# Mutating a nanobody against an XRE-family transcriptional regulator

The target is a transcriptional regulator with an XRE-family HTH domain, from Micrococcaceae.

Target sequence: MNGSTPSDPRPSDPPSTARIGQALREARAMEGLSQRIIAELSGISERTLRDIERGSPSPSLGSVLAVAETLGMTLEARR

Starting nanobody, numbered sequentially: QVQLVESGGGLVQAGGSLRLSCAASGSDFKILFMGWYRQAPGKQREVVATSDIFDDIIYADSVKGRFTISRDNDKNTVDLQMNNLKPEDTADYYCRAIILDGSGVIVSYWGQGTQVTVSS

Here is the predicted structure of the unmutated complex.
């Protein structure tokens, strides 16, 4: 259960879902947009948006991408 | 296509008041969100106050208690009453709207800006 891989991130690095969720929350807050209006504009429930911003792994990738698109952001896979 | 027109900017002494107004015009649209933003020289644009179709209102911490945002859905306007103005409120103020157009597309529009100068 608690094993490590050869490429494990440093202990201080947050998981990718947490980093993405925080970035989306910060972008939304900087624009003065409530969770409710972003959920409406993104076509998702407010609950799903809260889960995305908290870094939960359960929301679909499609939902995360819809929020990013609403905020004028893109997500990229990088090495 | 929607146009946003701001008015009400000008020069005012510290402690004074101004009221900004922004009117959205065009055909076949529904306003989902309107807000006021500002940009001081050499700084990034920042939110001042916003209002949406759910009646959620958000203020920047620096303006709470001094500024009041209000919407008139019949006139498609958003106003910003600015009281107890301070020199740090000096900036270009911009209106923004997020609308649903007649084709069902969500589009964000910005006004041309109106200058507010608060002298000490």
């Amino acid at each position: 259960m608690n094993g490590s891989t050869p490429s494990d991130p440093r202990p201080s690095d947050p998981p990718s879902t947490a980093r993405i969720g925080q970035a989306l929350r910060e972008a939304r807050a900087m624009e003065g947009l409530s969770q409710r209006i972003i959920a409406e504009l993104s076509g998702i429930s407010e609950r799903t948006l809260r889960d995305i911003e908290r870094g939960s792994p359960s929301p679909s990738l499609g939902s995360v991408l819809a929020v990013a698109e609403t905020l004028g952001m893109t997500l990229e896979a990088r090495r | 296509q929607v146009q946003l027109v701001e008015s009400g900017g000008g020069l005012v002494q510290a402690g004074g008041s101004l009221r900004l107004s922004c009117a959205a015009s065009g055909s076949d649209f529904k306003i989902l969100f309107m807000g006021w933003y500002r940009q001081a020289p050499g700084k990034q644009r920042e939110v001042v106050a916003t209002s949406d179709i759910f009646d959620d209102i958000i203020y920047a911490d620096s303006v709470k208690g001094r500024f009041t945002i209000s919407r008139d859905n019949d006139k498609n306007t958003v106003d910003l009453q600015m009281n107890n103005l301070k020199p740090e409120d000096t900036a270009d103020y911009y209106c923004r709207a997020i609308i649903l157009d007649g084709s069902g597309v969500i589009v964000s529009y910005w006004g041309q800006g109106t200058q507010v100068t608060v002298s000490s």

All structures and effects described here are computed predictions rather than measurements.

## Step 1

Relative to the starting design, D52->L, F54->Q and D56->L seem to strongly disfavor complex formation in the prediction. In the binder's CDR2, D52 hydrogen-bonds to target S34, F54 lies against target R36, I37 and E40, and D56 forms a salt bridge with that same R36. The variant cannot be placed reliably, plausibly because leucines cannot make those polar contacts and glutamine lacks the ring's flat surface. The starting sequence remains the working design.

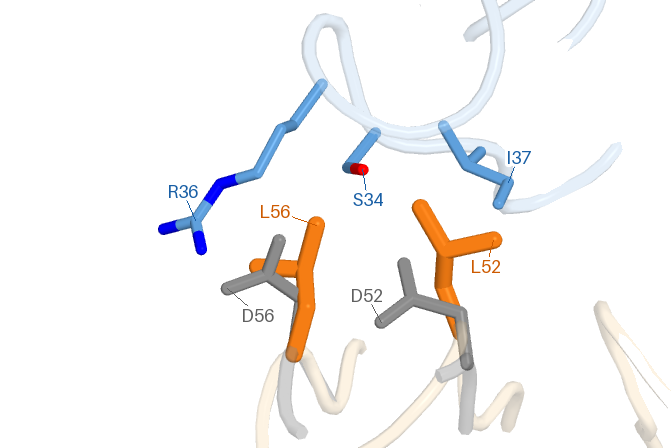
D52->L and D56->L overlaid on the earlier pose near target S34, R36 and I37, with old side chains gray, new ones orange and target residues blue. The close-ups each come from a single predicted structure, whose polar contacts are dashed; some don't hold up in repeat predictions, and the text doesn't count them.

## Step 2

I53->M with R96->G probably leaves the binder holding the target far less tightly, going by the model. I53 only grazes target I37, whereas R96 in CDR3 forms a salt bridge with target E31. No dependable pose emerges, but removing that charge pair is the likelier cause. Neither mutation is kept.

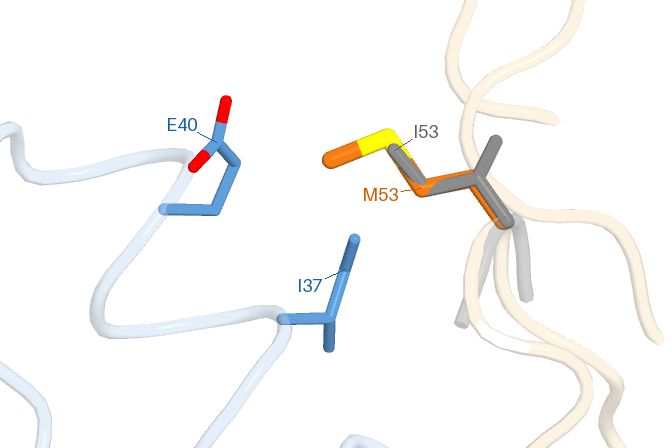
I53->M overlaid on the earlier pose, beside target I37 and E40.

## Step 3

In this binder, I53->T and F54->I are predicted to reduce binding sharply, and are dropped. The variant's position on the target is uncertain. Isoleucine keeps position 54 hydrophobic, but its branched shape may cover the helical patch of target R36, I37 and E40 less well than a ring.

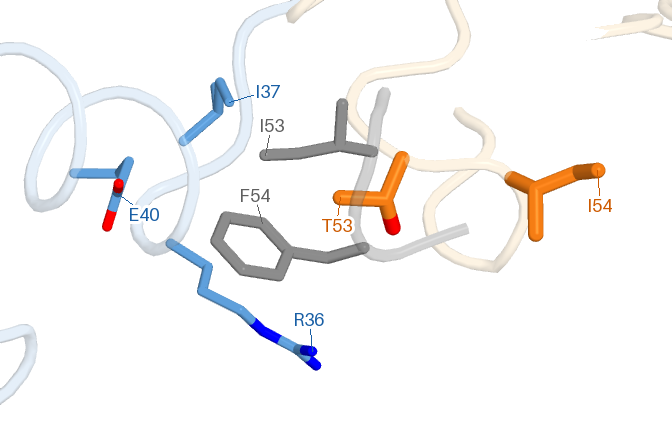
F54->I and I53->T overlaid on the earlier pose, with target R36, I37 and E40.

## Step 4

Against the working design, F54->Y, D56->Y and I106->V appear to make the modelled complex much less favorable. Y54 keeps the ring's contacts and adds a hydrogen bond to target E40, and V106 still touches target L41. Y56, however, has no salt bridge to target R36, and the binder's V47, I58 and I98 each lose a contact. The new hydrogen bond apparently cannot compensate, and the set is discarded.

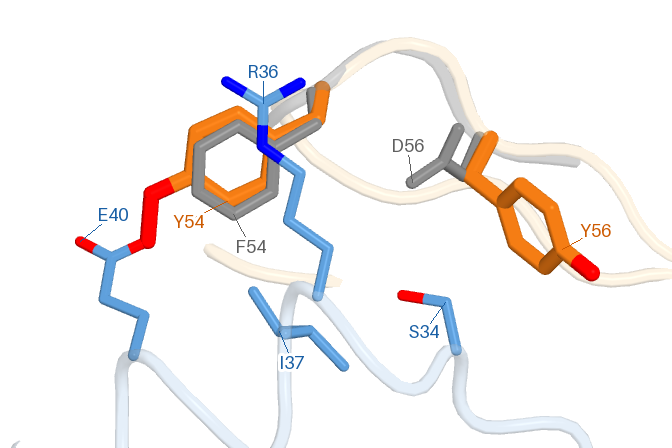
F54->Y and D56->Y with target S34, R36, I37 and E40.

## Step 5

F54->V and I98->V likely leave predicted binding far weaker, so neither is retained. Both shrink a hydrophobic side chain that rests on the target, F54 on the patch around I37 and I98 on L41. The valines may be too short to reach, though there is no trustworthy pose to check.

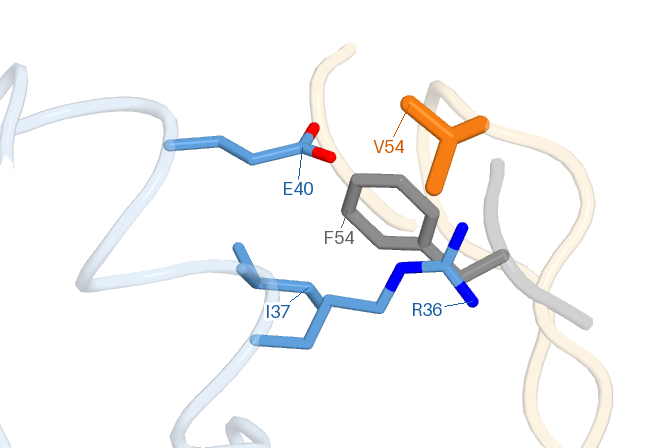
F54->V overlaid on the earlier pose, near target R36, I37 and E40.

## Step 6

Here V105->P and I106->V boost predicted binding, and both enter the working design. Position 105 has no lasting contact with the target before or after, and V106 sits against target L41 as isoleucine did. The contacts do not explain the gain, although proline might stiffen CDR3 in a useful shape.

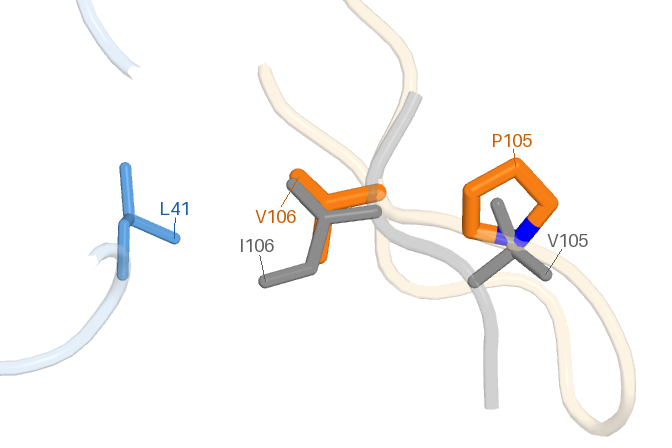
I106->V and V105->P with target L41.

## Step 7

Compared with the working design, F33->N and L100->R seem to favor complex formation in the model. In CDR1, F33 rests on target L33, while its replacement meets target I37. L100 has no stable contact, but R100 lies along target L41 and hydrogen-bonds to its backbone. Arginine suits such a site because it has a long nonpolar stem and a hydrogen-donating tip.

The binder's I98 also moves from target L41 to L33, and its I53 settles against target I37. Both mutations are carried forward, with their separate shares unknown.

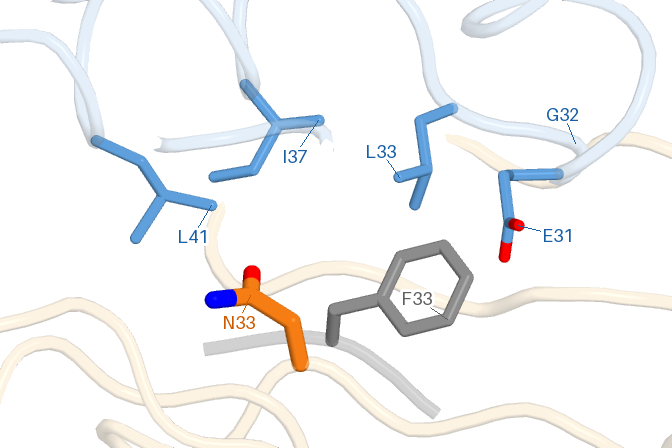
F33->N with target E31, G32, L33, I37 and L41.

## Step 8

With N33->D and F54->T, the binder is expected to hold the target much more loosely. D33 still touches target I37, but little T54 only brushes target R36. The binder shifts, and its R100 trades target L41 for a salt bridge with E40. Losing the ring may be what unseats it. The working design stands.

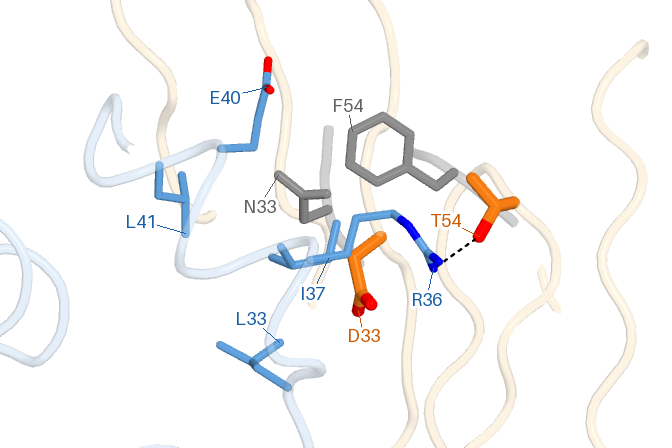
F54->T and N33->D with target L33, R36, I37, E40 and L41.

## Step 9

In this binder, R96->K and I99->M cut predicted binding heavily and are set aside. K96 preserves the salt bridge to target E31, and position 99 loses only a marginal touch on target L41. Elsewhere, binder V47 comes off target E31 and binder I58 comes off target L33. Arginine's broader tip may support the arrangement better than lysine's, though I99->M could also contribute.

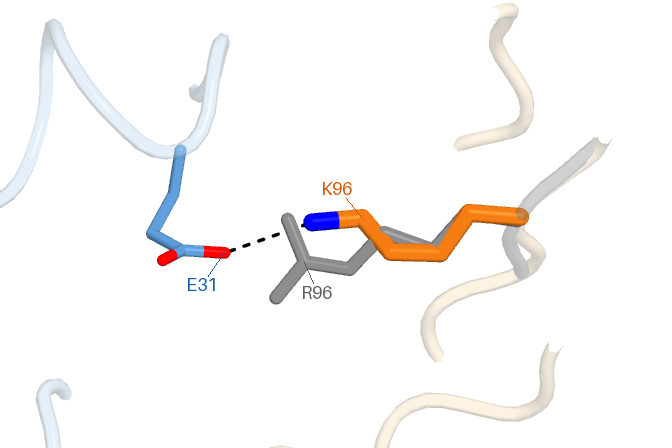
R96->K beside target E31, with the old binder overlaid on the new pose.

## Step 10

Relative to the working design, N33->R and F54->Y look strongly unfavorable for the predicted complex. R33 reaches the backbone of target G32, and Y54 again hydrogen-bonds to target E40. But the pose moves: framework Y37 loses its hydrogen bond to the backbone of target E31, and framework V47 leaves target E31 and G32. The new bonds seem to come at the expense of the framework's seating, and neither mutation is kept.

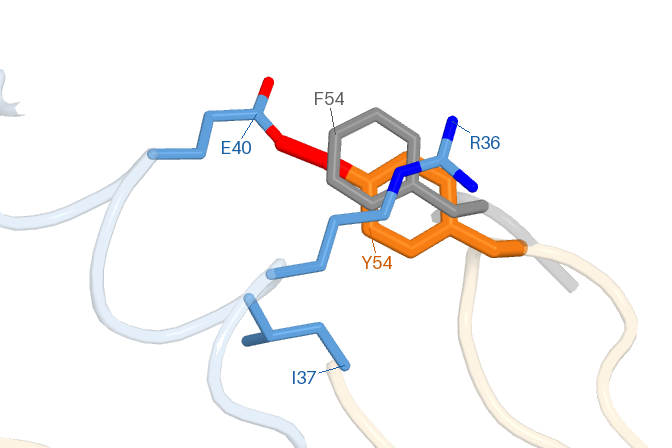
F54->Y with target R36, I37 and E40.

## Step 11

D56->S, I98->P and V106->E probably loosen the modelled binding a great deal, and all are dropped. No convincing pose is found. Serine cannot replace the salt bridge to target R36, proline constrains the backbone where I98 meets target L33, and glutamate puts a charge where valine lies on target L41 and T70. Any of these could be responsible.

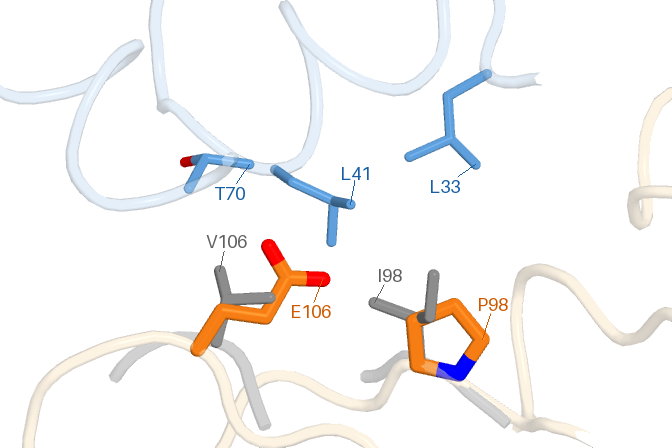
V106->E and I98->P overlaid on the earlier pose, with target L33, L41 and T70.

## Step 12

Together, I53->V, I99->P and R100->G greatly reduce predicted binding. V53 hardly reaches target I37, P99 makes no consistent contact, and G100 gives up arginine's packing and hydrogen bond at target L41. Binder V106 gains a backbone hydrogen bond with target T70 but also leaves L41. Uncovering that leucine is a plausible cost, and the working design is unchanged.

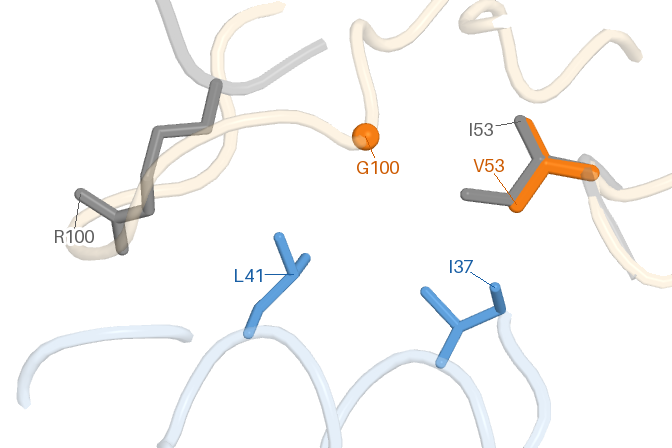
R100->G and I53->V near target I37 and L41, with the old binder overlaid on the new pose.

## Step 13

Measured against the working design's prediction, F54->L and R96->L seem to strongly disfavor the complex. L54 keeps target R36 and I37 but misses E40, and uncharged L96 scarcely meets target E31. The binder shifts, losing the Y37 hydrogen bond and V47 packing at that glutamate too. This suggests R96 helps hold a whole cluster of contacts together. Both mutations are rejected.

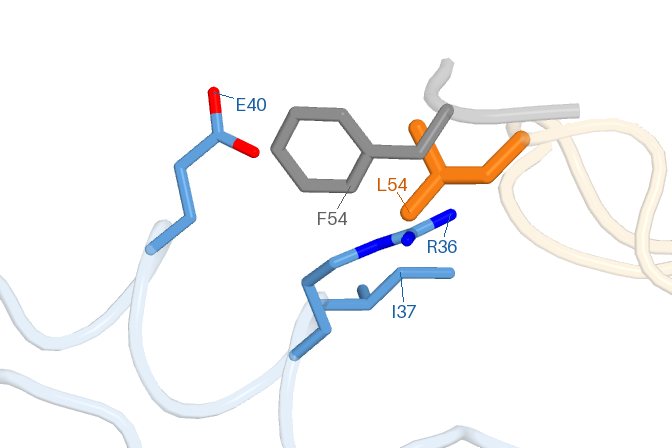
F54->L with target R36, I37 and E40.

## Step 14

N33->H with R100->E is expected to leave the binder attached far less tightly, so the pair is dropped. H33 keeps the contact with target I37. E100 still lies on target L41, but cannot donate arginine's hydrogen bond and brings a negative charge close to target E40, where repulsion is likely. Binder D56 also loses its salt bridge to target R36.

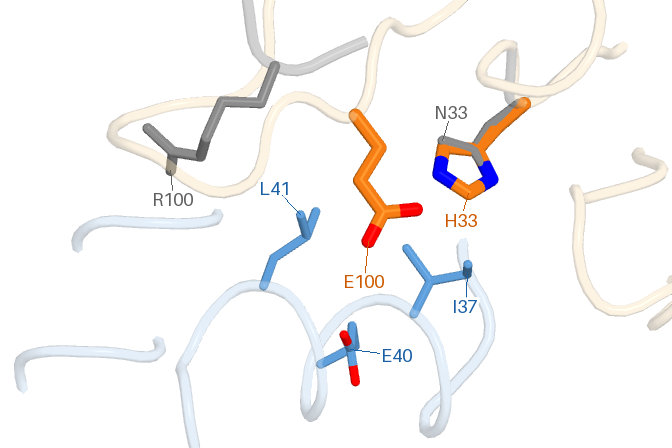
R100->E and N33->H near target I37, E40 and L41, with the old binder overlaid on the new pose.

## Step 15

In this binder, I53->W and F54->W lower predicted binding substantially. W53 loses target I37, while W54 covers target R36 and I37 but not E40. The binder's D56 salt bridge and R100 backbone hydrogen bond both disappear. Two adjacent tryptophans may be too bulky to seat properly, and neither is retained.

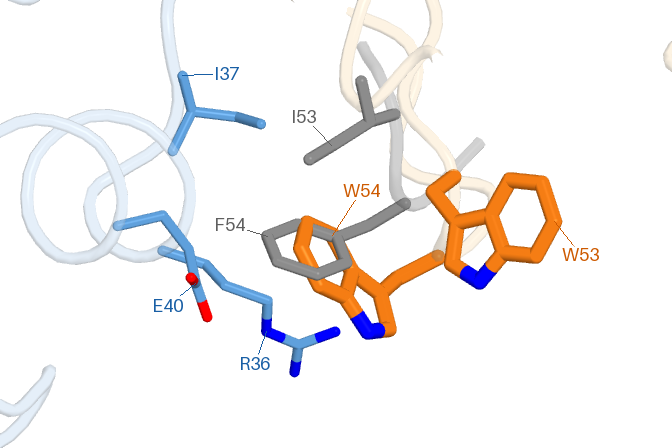
F54->W and I53->W with target R36, I37 and E40.

## Step 16

Next to the working design, F54->H, D56->R and I58->S appear to make complex formation much less favorable in the model. H54 and R56 both find polar partners in target E40, but R56 also sits near the like-charged target R36. S58 abandons the target's G32, L33 and S34 loop, which isoleucine covers. The pose shifts and framework contacts are lost, so pairing with E40 looks like a poor trade. The set is discarded.

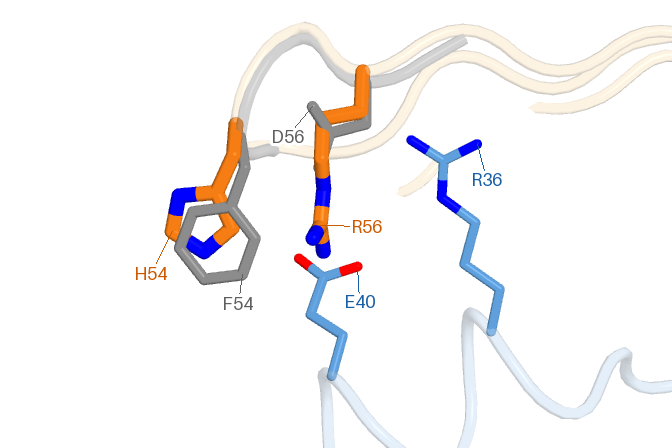
F54->H and D56->R near target R36 and E40, with the old binder overlaid on the new pose.

## Step 17

R100->L and S108->D probably weaken the computed binding considerably, and are not kept. Restoring leucine removes position 100's hold on target L41, while position 108 has no steady partner as serine or aspartate. Binder N33 and I53 slip off target I37, and the D56 salt bridge breaks. This supports a role for R100, although extra negative charge facing a glutamate-rich surface might hurt too.

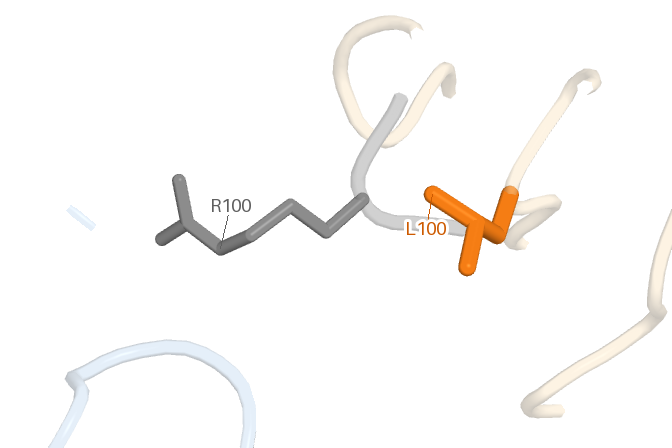
R100->L, with the old binder overlaid on the new pose and no target residue near enough to draw.

## Step 18

Here F54->G, I58->M and I99->F bring a large drop in predicted binding. G54 retains only a trace of contact with target R36, M58 touches just G32 of the target loop, and F99 finds no regular partner. The binder moves and loses its D56 salt bridge, probably because CDR2 has given up so much packing. The working design stays as it is.

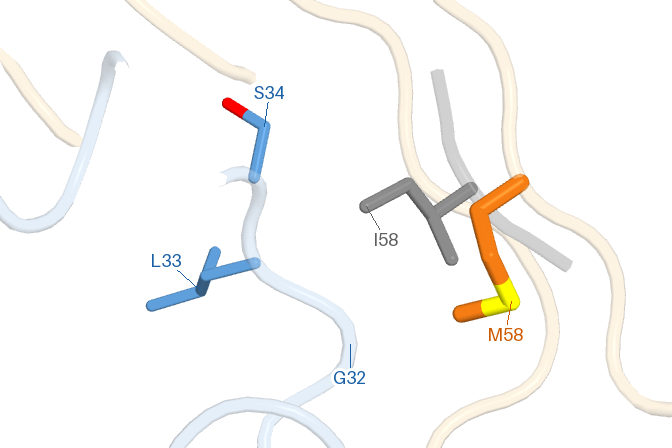
I58->M with target G32, L33 and S34.

## Step 19

Relative to the working design, I98->L, D101->L and S108->R seem to favor the predicted complex, and all three are adopted. L98 spans target L33 and L41, where isoleucine reaches only L33, although binder V106 leaves L41. Unlike serine, R108 engages the target, adding a second salt bridge to E31 and a hydrogen bond to the backbone of T70. Position 101 makes no steady contact either way. Added charge pairing and better coverage of the leucines are both plausible reasons, but neither is tested alone.

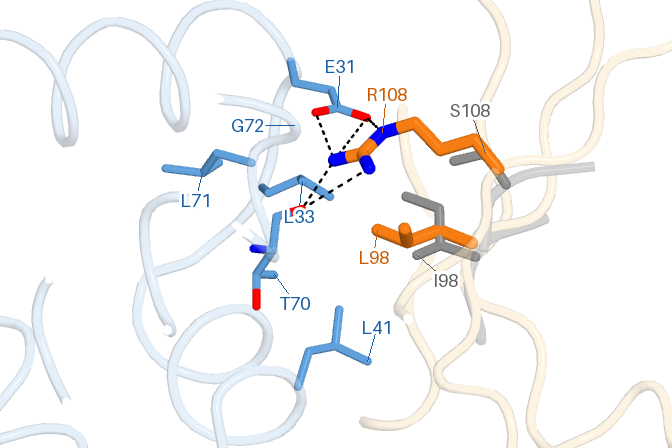
I98->L and S108->R with target E31, L33, L41, T70, L71 and G72.

## What the target wants from a binder

The best design overall comes from step 19 and carries F33->N, I98->L, L100->R, D101->L, V105->P, I106->V and S108->R. It is predicted to bind far better than the start, with a confidently modelled interface.

Final sequence: QVQLVESGGGLVQAGGSLRLSCAASGSDFKILNMGWYRQAPGKQREVVATSDIFDDIIYADSVKGRFTISRDNDKNTVDLQMNNLKPEDTADYYCRALIRLGSGPVVRYWGQGTQVTVSS

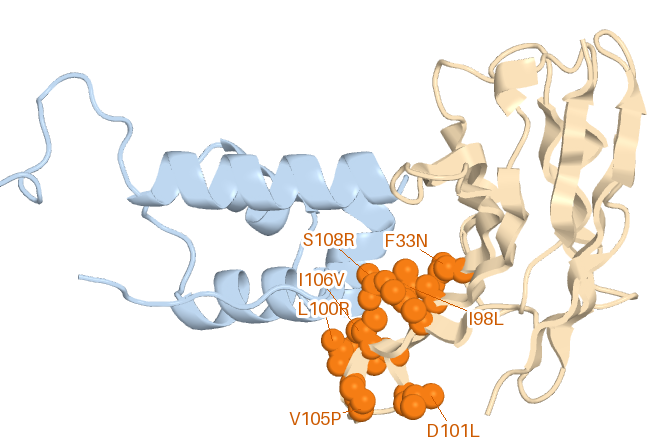
The final complex, with the target pale blue, the binder pale orange and side chains that differ from the start as orange spheres.

The predictions favor arginines in CDR3. R96 and R108 pair with target E31, while R100 holds target L41 and, in the final design, pairs with target E69. Framework Y37, V47 and CDR2's T50 seat the binder on target E31 and G32.

They also favor closely fitted hydrophobic side chains: F54 on target R36, I37 and E40, I53 on target I37, I58 on the target's G32 to S34 loop, and L98 across target L33 and L41. Binder position 56 is best left acidic, opposite target R36, and a small, neutral N33 fits beside target I37.

The predictions argue against replacing binder F54, D56 or R96, even with similar residues, against shortening or reversing the charge of R100, and against gaining a bond to target E40 at the cost of existing contacts. Since every step changes several residues, these preferences are inferred from combinations.